Antibody Fv variants against the GAF domain of PA2567

The starting design is an antibody Fv whose heavy chain (HC) and light chain (LC) sit across loops and neighboring helices of the GAF domain of PA2567, a cyclic di-GMP phosphodiesterase from Pseudomonas aeruginosa. All structures and binding outcomes here are computed predictions, and none has been measured.

Target sequence: DEVFEEILAAATSYFQTPIALISILDHQRQWFRASIGLDIRQTPRRDSFCAYAILGKGVFEVADATLDPRFRDNPYVQGEPRIRFYAGAPLATAEGLNLGSLCVIDREPRGPLAERDVAMLEHFARLVMA

Starting design: VH: QVQLVQSGAEVKKPGASVKVSCKASGYSFTKYVYNWMRQAPGQGLEWMGWIYLPSGRITYADKFQGRVTFTLDTSISTAYMELSRLRSDDTAVYYCARESDTLGAIEYWGQGTLVTVSS VL: DVVMTQSPLSLPVTLGQPASISCRSSQSDVFNPIVQGLHWYLQKPGQSPQLLIYLASYRFSGVPDRFSGSGSGTDFTLKISRVEAEDVGVYYCMQSIPGLDTFGQGTKLEIK

Predicted starting complex, target first:
């Protein structure tokens, strides 16, 4: 638990985002194994960005969720926390199964992450799985 | 505007290798997943594998494991696919393509490169 | 290994009539029942393939609304509400699941 909180603290500091999550999916829910900046501990799976991120071969980014057909009607985009920017790195097992994501979230839109920032988010995700 | 321009057609003998280039233009060459596919004459599309540029992770389709190699030259925004120990049934149009995000949808396709393997 | 089976393989259609193409996967992504990594492409004669539908049901930018996709699990469908001459070509589904992308065999759509 403290290790995960330290990883999230490093992520929020590096990316300068108000929210960072370690999100795990089960059959009906998204669970936050650890979180910074968000009071919710779980959501329905259908409302998660993480359900998309686990399809990812790498970091999944949404620059402005209000402009994205997949997310603009999402209750967490239209209501609190009013998500705009999302970037999530899949949490992959050794067998290649994506269990969830490590993500950073902002209430303001952002331009695309630079290559080094994508690499950093993936490094944090690998640390989570270690 | 994103474009993928591939090298020209090649004629090879069985047992040789071919290296197809795929030059990207536009922004952020090093952020994306690049797929390689082929299409034999009169046949369907066949996935050969992908490379994820930020980490260099590669997945080859099982059928091509051991014969195919993906490489990159980021200084000229170019991906390469090399197929070795060519056989006549490797005659095909080879495509490189870029995903729009990392989720598997392939948005941008190169024009294709015909590789003919004949004795 | 995943096998993607399209039906029909040949689809002659009268202009203005609807068309439907089925795609069945030998494996479902049971871990992700909400977001389906299934995509549809059209390859017009002499051209590279082009994306039509992504994530089972989202139309790609510029694709006419007469195209729609649906389905989940192992069974997916592409529909064209009214076929036009420009719709001629070969349609491919592709399943993308972690570590593996697989195309269907293709469905050749022709005008009768």
């Amino acid at each position: 638990d403290e290790v995960f909180e330290e990883i999230l603290a490093a992520a929020t500091s590096y990316f300068q985002t108000p929210i960072a999550l370690i999100s795990i999916l089960d059959h009906q829910r998204q669970w936050f194994r650890a979180s910074i900046g968000l009071d919710i501990r779980q959501t329905p799976r259908r409302d998660s960005f993480c359900a998309y991120a686990i399809l990812g071969k790498g970091v999944f980014e949404v620059a402005d969720a209000t402009l994205d057909p997949r997310f603009r009607d999402n209750p967490y985009v239209q209501g609190e926390p009013r998500i705009r920017f999302y970037a999530g790195a899949p949490l992959a097992t050794a067998e290649g199964l994506n269990l969830g994501s490590l993500c950073v979230i902002d209430r303001e839109p952002r331009g695309p992450l630079a290559e080094r920032d994508v690499a950093m988010l993936e490094h944090f995700a690998r640390l989570v799985m270690a | 505007q994103v474009q993928l321009v591939q090298s020209g057609a090649e004629v090879k003998k069985p047992g040789a290798s071919v290296k197809v280039s795929c030059k990207a233009s536009g922004y952020s060459f090093t952020k994306y997943v690049y797929n390689w596919m082929r299409q034999a004459p009169g046949q369907g599309l066949e996935w050969m594998g992908w490379i994820y540029l930020p980490s260099g992770r590669i997945t080859y389709a099982d059928k091509f494991q051991g014969r195919v190699t993906f490489t990159l030259d980021t200084s000229i925004s170019t991906a390469y696919m090399e197929l070795s120990r060519l056989r006549s049934d490797d005659t095909a149009v080879y495509y490189c393509a870029r995903e729009s995000d990392t989720l598997g949808a392939i948005e941008y396709w190169g024009q294709g490169t015909l590789v003919t393997v004949s004795s | 290994d995943v096998v993607m089976t399209q039906s029909p393989l040949s689809l002659p259609v009268t202009l203005g009539q609807p068309a439907s193409i089925s795609c069945r996967s030998s494996q479902s992504d049971v871990f992700n029942p909400i977001v389906q990594g299934l995509h549809w492409y059209l390859q017009k004669p002499g051209q590279s393939p082009q994306l039509l539908i992504y994530l089972a049901s989202y139309r790609f930018s510029g694709v006419p609304d007469r195209f729609s996709g649906s389905g989940s699990g192992t069974d997916f469908t592409l529909k064209i509400s009214r076929v036009e001459a420009e719709d001629v070509g070969v349609y491919y589904c592709m399943q993308s699941i972690p570590g593996l992308d697989t195309f269907g065999q293709g469905t050749k759509l022709e005008i009768k």

Numbering is sequential along each chain. Binder residues carry HC or LC, and unprefixed residues belong to the target.

Target Lys57 lies against HC Val33 and HC Trp50 and forms salt bridges with HC Glu99 and LC Asp101. Nearby, HC Leu103 covers a hydrophobic patch made of Tyr52, Leu55 and Phe60. LC CDR1 runs past Arg45 and Arg46, while HC CDR1 reaches Glu61 and Glu115. Each design is made from and compared with the reference, the best design so far.

1. What happens when HC p.Trp50Asp is paired with LC p.Pro33Tyr? The design ranks far lower. In the reference, HC Trp50 rests against Lys57 and LC Pro33 against Arg45, but the edited Fv cannot be placed reliably. Losing a broad ring beside the lysine's hydrocarbon stem may matter, although either edit could be responsible.

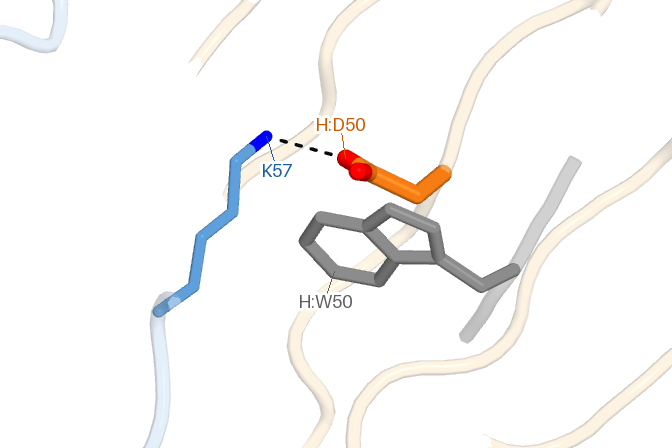
HC p.Trp50Asp is shown with the old side chain in gray, the new one in orange and target Lys57 in blue. Each close-up shows one of several predicted models, with close polar atoms joined by dashes; the text goes by what most predictions agree on, which may be fewer bonds.

2. How do HC p.Val33Asp and HC p.Arg57His fare together? They rank far worse. HC Val33 originally touches Lys57, while HC Arg57 hydrogen-bonds to that lysine's backbone and pairs with Glu122. No dependable pose emerges afterward. Burying an acid and swapping arginine for a shorter, mostly neutral residue are both plausible costs.

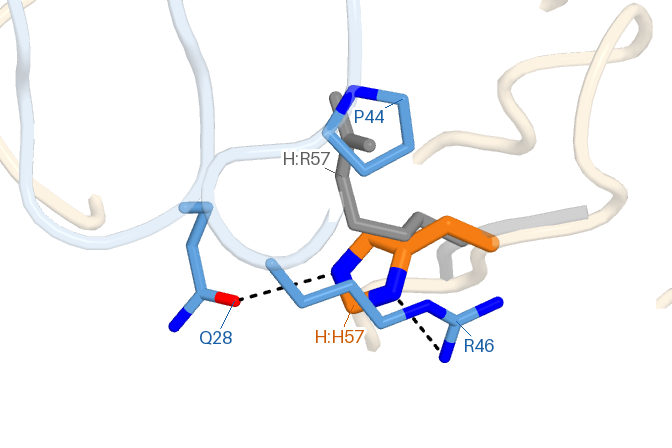
HC p.Arg57His appears with target Gln28, Pro44 and Arg46, the old binder overlaid on the new pose.

3. Does LC p.Asp101Glu change the ranking? It stays about level, so the starting design remains the reference. Glutamate keeps the salt bridge that aspartate makes with Lys57, suggesting that this position has room for either length of acid.

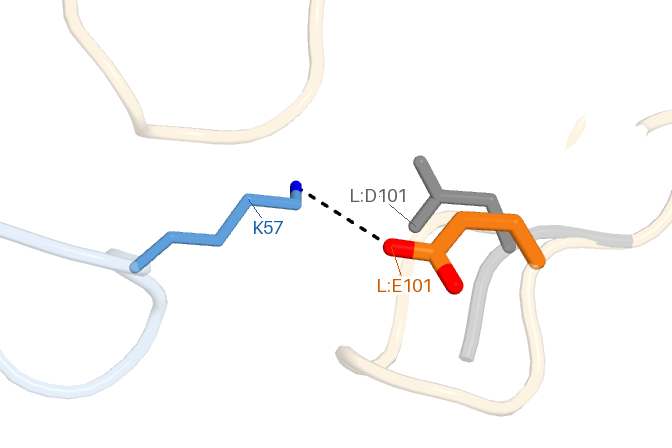
LC p.Asp101Glu is drawn with target Lys57.

4. What does LC p.Ser96Asp do? This design ranks much lower. The serine only grazes Leu55 and Lys57, yet with aspartate the complex has no trustworthy arrangement. Because Lys57 already has acidic partners, another carboxylate may bring repulsion and be costly to bury.

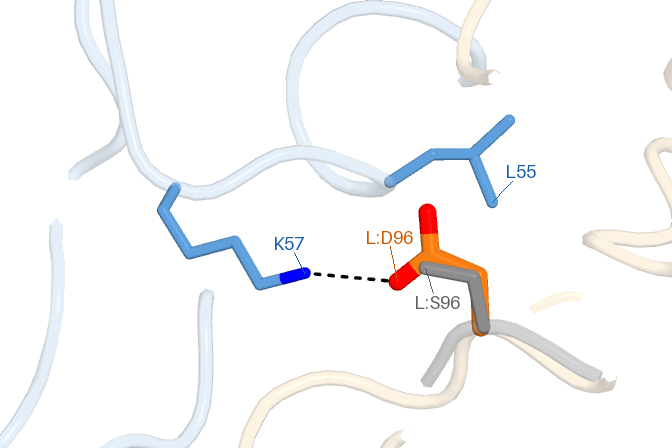
LC p.Ser96Asp is shown with target Leu55 and Lys57.

5. Where does HC p.Tyr52Gln land? It ranks far below the reference. The tyrosine lies over Gly58 and hydrogen-bonds to the Val59 backbone, whereas the glutamine design's placement is too uncertain to read. Glutamine can form hydrogen bonds, but probably cannot replace a flat ring against the backbone that glycine leaves exposed.

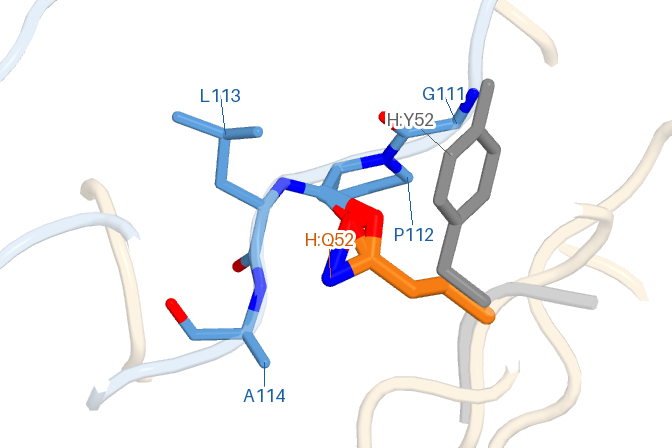
HC p.Tyr52Gln appears with target Gly111, Pro112, Leu113 and Ala114, the old binder overlaid on the new pose.

6. What comes of combining HC p.Asp101Ile with LC p.Phe31Leu? The pair ranks far worse. HC Ile101 keeps contact with Phe60 and reaches Gly58, but loses the salt bridge to Arg70. LC Leu31 retains Leu97 and its backbone bond to Arg45 while releasing Ile54 and Leu99. Hydrogen bonds to the backbones of Lys57 and Val59 also disappear, and the edits' shares cannot be separated here.

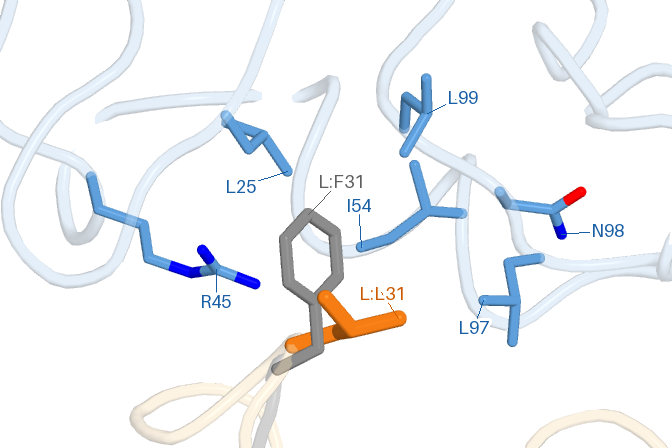
LC p.Phe31Leu is drawn among target Leu25, Arg45, Ile54, Leu97, Asn98 and Leu99.

7. How does LC p.Pro98Asn compare? It ranks better and becomes the reference. The proline brushes Ile54 and Asn98, the asparagine makes no lasting target contact, and LC Asn32 loses its hydrogen bond to the Ala51 backbone. These contacts do not explain the gain, though removing proline's constraint might let LC CDR3 settle more comfortably.

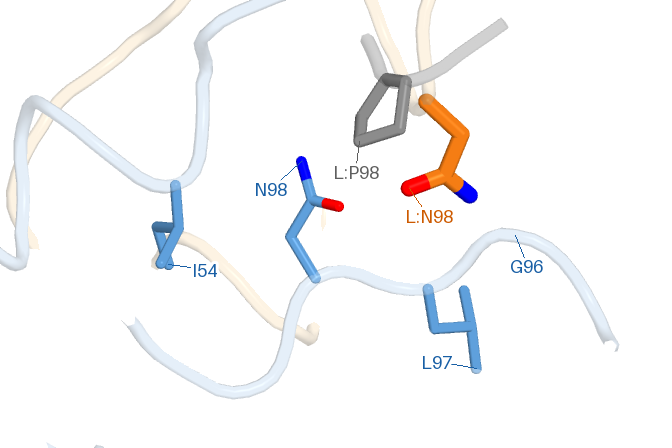
LC p.Pro98Asn is shown with target Ile54, Gly96, Leu97 and Asn98.

8. What follows from HC p.Asp101Ser plus LC p.Ile34Asp? The design ranks lower and is set aside. LC Asp34 trades isoleucine's nonpolar contact with Arg45 for a salt bridge and still touches Arg46. HC Ser101, however, only skims Phe60 and Arg70, giving up aspartate's salt bridge to the latter. That loss may outweigh the new charge pair.

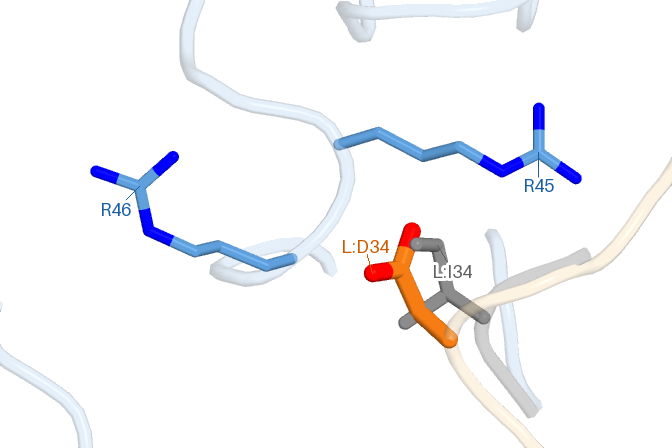
LC p.Ile34Asp appears with target Arg45 and Arg46.

9. How does HC p.Val33Asp fare alone? It ranks far worse. Valine's contact with Lys57 gives way to a complex with no reliable pose, so this edit is enough to do harm by itself. The position seems to need a nonpolar wall for the lysine, even though an opposite charge looks attractive on paper.

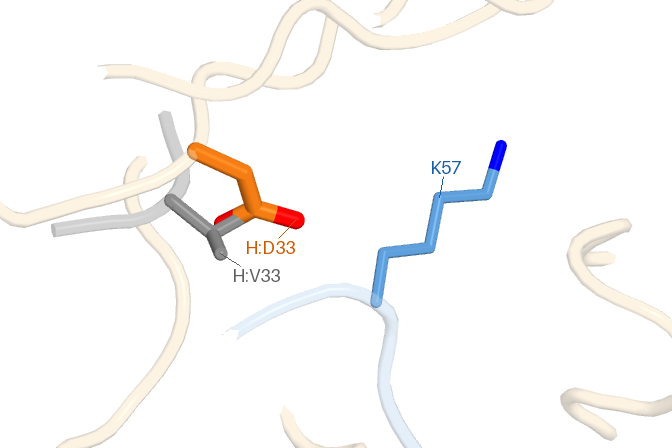
HC p.Val33Asp is drawn with target Lys57.

10. What is the effect of HC p.Leu103Met? The design ranks much lower. Leucine covers Tyr52, Leu55 and Phe60, while methionine keeps only Phe60 of these and meets Arg70. HC Arg57 also loses its salt bridge with Glu122. A compact, branched side chain apparently fits this patch better than a flexible, unbranched one.

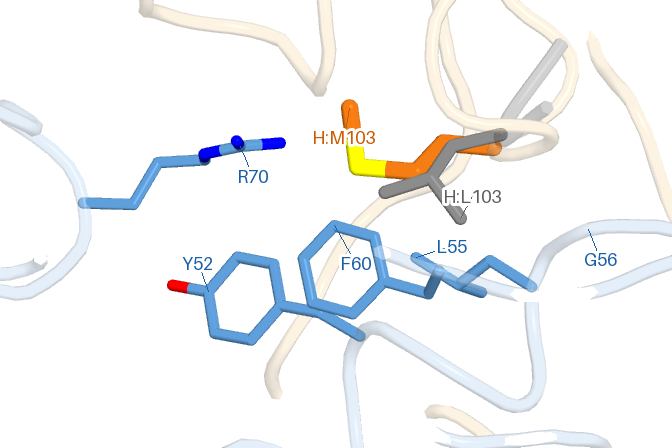
HC p.Leu103Met is shown with target Tyr52, Leu55, Gly56, Phe60 and Arg70.

11. Does HC p.Thr102Ser make a difference? It ranks about the same, and threonine stays. Serine preserves the main-chain hydrogen bond with Lys57 and the contact with Gly58, but drops the hydrogen bonds to the Gly58 and Val59 backbones. Those bonds may add little, or contacts gained elsewhere may offset them.

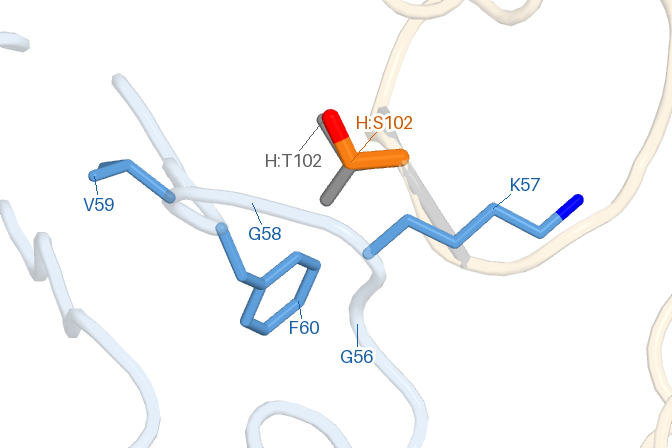
HC p.Thr102Ser appears with target Gly56, Lys57, Gly58, Val59 and Phe60.

12. Where does LC p.Phe31Leu stand by itself? It roughly ties with the reference and is not kept. In this background both side chains touch Leu97, and the backbone bond to Arg45 persists. This points toward HC p.Asp101Ile as the main cost in design 6, although the reference has since changed.

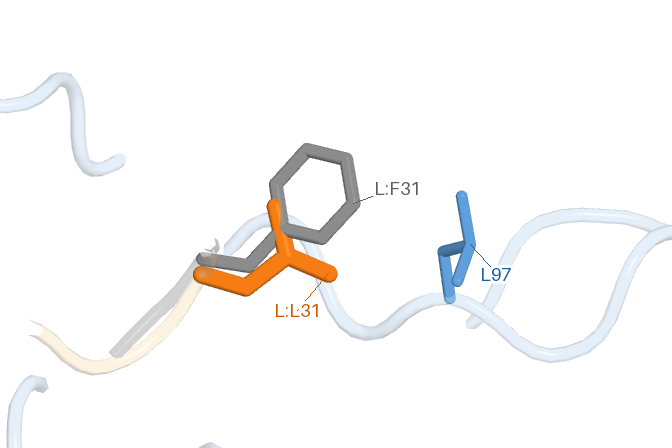
LC p.Phe31Leu is drawn with target Leu97.

13. What happens with HC p.Glu99Asp? The design ranks far lower. Glutamate lies along Lys57 and forms a salt bridge with it, while aspartate holds no consistent target contact. The charge is unchanged, so the likely problem is reach: a side chain shorter by one methylene no longer meets the lysine.

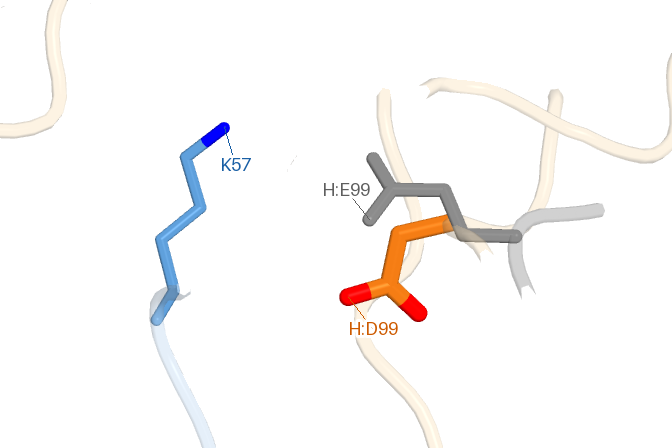
HC p.Glu99Asp is shown with target Lys57.

14. How do HC p.Asp101Ala and LC p.Asp101Thr perform together? They rank much worse. HC Ala101 leaves Phe60 and Arg70 for Glu61, where it makes a main-chain hydrogen bond. LC Thr101 scarcely reaches Lys57. Each edit removes a salt bridge, to Arg70 and Lys57 respectively, so either or both could account for the fall.

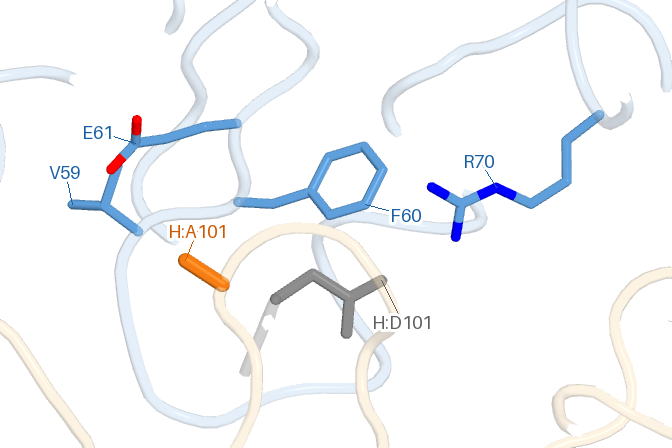
HC p.Asp101Ala appears with target Val59, Phe60, Glu61 and Arg70.

15. What results from HC p.Thr30Ala with LC p.Ile34Asp? This design ranks higher, and both edits pass into the reference. HC Ala30 stays against Glu115, hydrogen-bonding through its backbone in place of threonine's hydroxyl. LC Asp34 keeps the contacts with Arg45 and Arg46 and adds a salt bridge to Arg45. An acid suits those arginines, but neither edit can be credited alone. The interface also shifts: HC Arg57 releases Lys57 and Glu122, and HC Asp101 moves from Phe60 and Arg70 to Glu61.

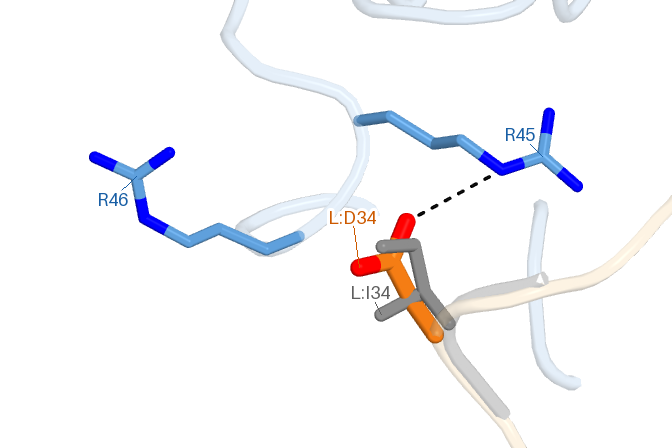
LC p.Ile34Asp is drawn with target Arg45 and Arg46.

16. How does HC p.Asp101Ser fare on its own? Its rank is essentially unchanged, so the reference stands. Both residues make a main-chain hydrogen bond with Glu61, and serine removes a close approach of like charges without an evident gain. Unlike in design 8, the aspartate has no Arg70 salt bridge to lose, which may be why it is now replaceable.

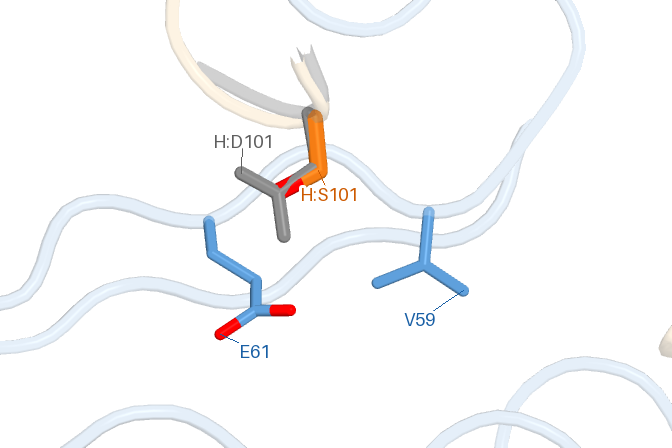
HC p.Asp101Ser is shown with target Val59 and Glu61.

17. What does HC p.Gly104Leu do? It ranks better and is carried forward. Glycine hardly meets Leu55, whereas leucine nestles against Tyr52, Leu55 and Phe60, the patch that HC Leu103 covers in the starting design. LC Tyr54 and LC Leu55 also gain contact with Arg70. Burial of the hydrophobic patch is the likely benefit.

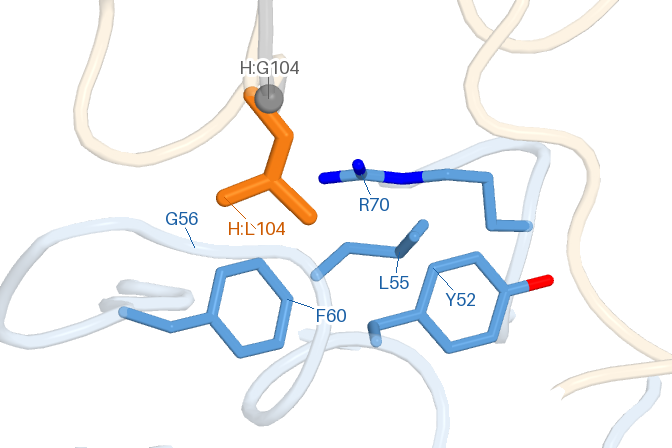
HC p.Gly104Leu appears with target Tyr52, Leu55, Gly56, Phe60 and Arg70.

18. Where do HC p.Asp101Ser and LC p.Phe31Tyr land together? They rank about even with the reference and are not adopted. HC Ser101 keeps the main-chain bond with Glu61 and replaces the like-charge encounter with another hydrogen bond. LC Tyr31 keeps its backbone bond to Arg45 but exchanges Leu25, Ile54 and Leu99 for Leu97. Both edits may be neutral, or their effects may cancel.

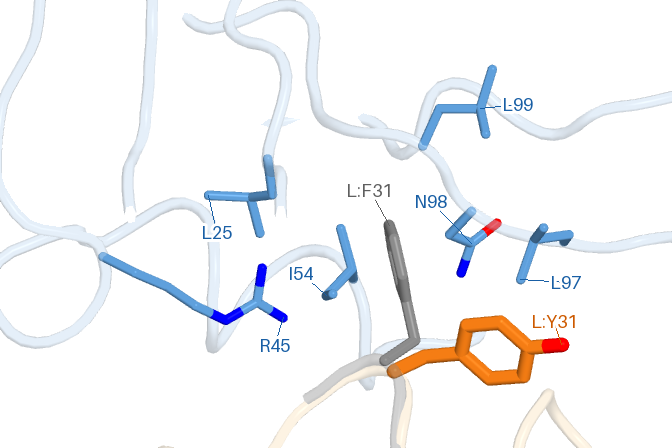
LC p.Phe31Tyr is drawn among target Leu25, Arg45, Ile54, Leu97, Asn98 and Leu99.

The best overall is design 17, which carries HC p.Thr30Ala, HC p.Gly104Leu, LC p.Ile34Asp and LC p.Pro98Asn. It ranks far higher than the start, and its interface is predicted with confidence.

Final design: VH: QVQLVQSGAEVKKPGASVKVSCKASGYSFAKYVYNWMRQAPGQGLEWMGWIYLPSGRITYADKFQGRVTFTLDTSISTAYMELSRLRSDDTAVYYCARESDTLLAIEYWGQGTLVTVSS VL: DVVMTQSPLSLPVTLGQPASISCRSSQSDVFNPDVQGLHWYLQKPGQSPQLLIYLASYRFSGVPDRFSGSGSGTDFTLKISRVEAEDVGVYYCMQSINGLDTFGQGTKLEIK

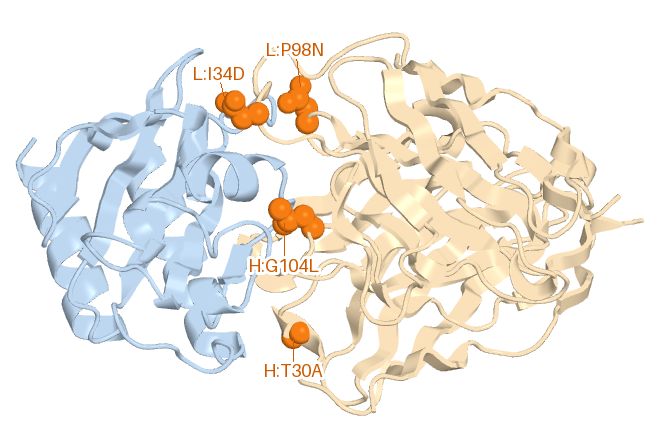
The whole final complex shows the target in pale blue, the binder in pale orange and the side chains that differ from the start as orange spheres.

The predictions favor a binder that encloses Lys57, with nonpolar walls at HC Val33 and HC Trp50, a full-length glutamate at HC 99 and either acid at LC 101. They also favor a tyrosine at HC 52 over Gly58, and leucine on the patch of Tyr52, Leu55 and Phe60, supplied first by HC 103 and finally by HC 104.

At the edges, the favored design has aspartate at LC 34 facing Arg45 and Arg46 and alanine at HC 30 beside Glu115, a gain seen only for the pair. Asparagine is preferred to proline at LC 98. Leucine can serve at LC 31 and serine at HC 102, while HC 101 appears to need its acid only while it pairs with Arg70.

The predictions argue against extra acids near Lys57 at HC 33 or LC 96, a shorter acid at HC 99, glutamine at HC 52, and methionine in place of the HC 103 leucine where it covers the hydrophobic patch.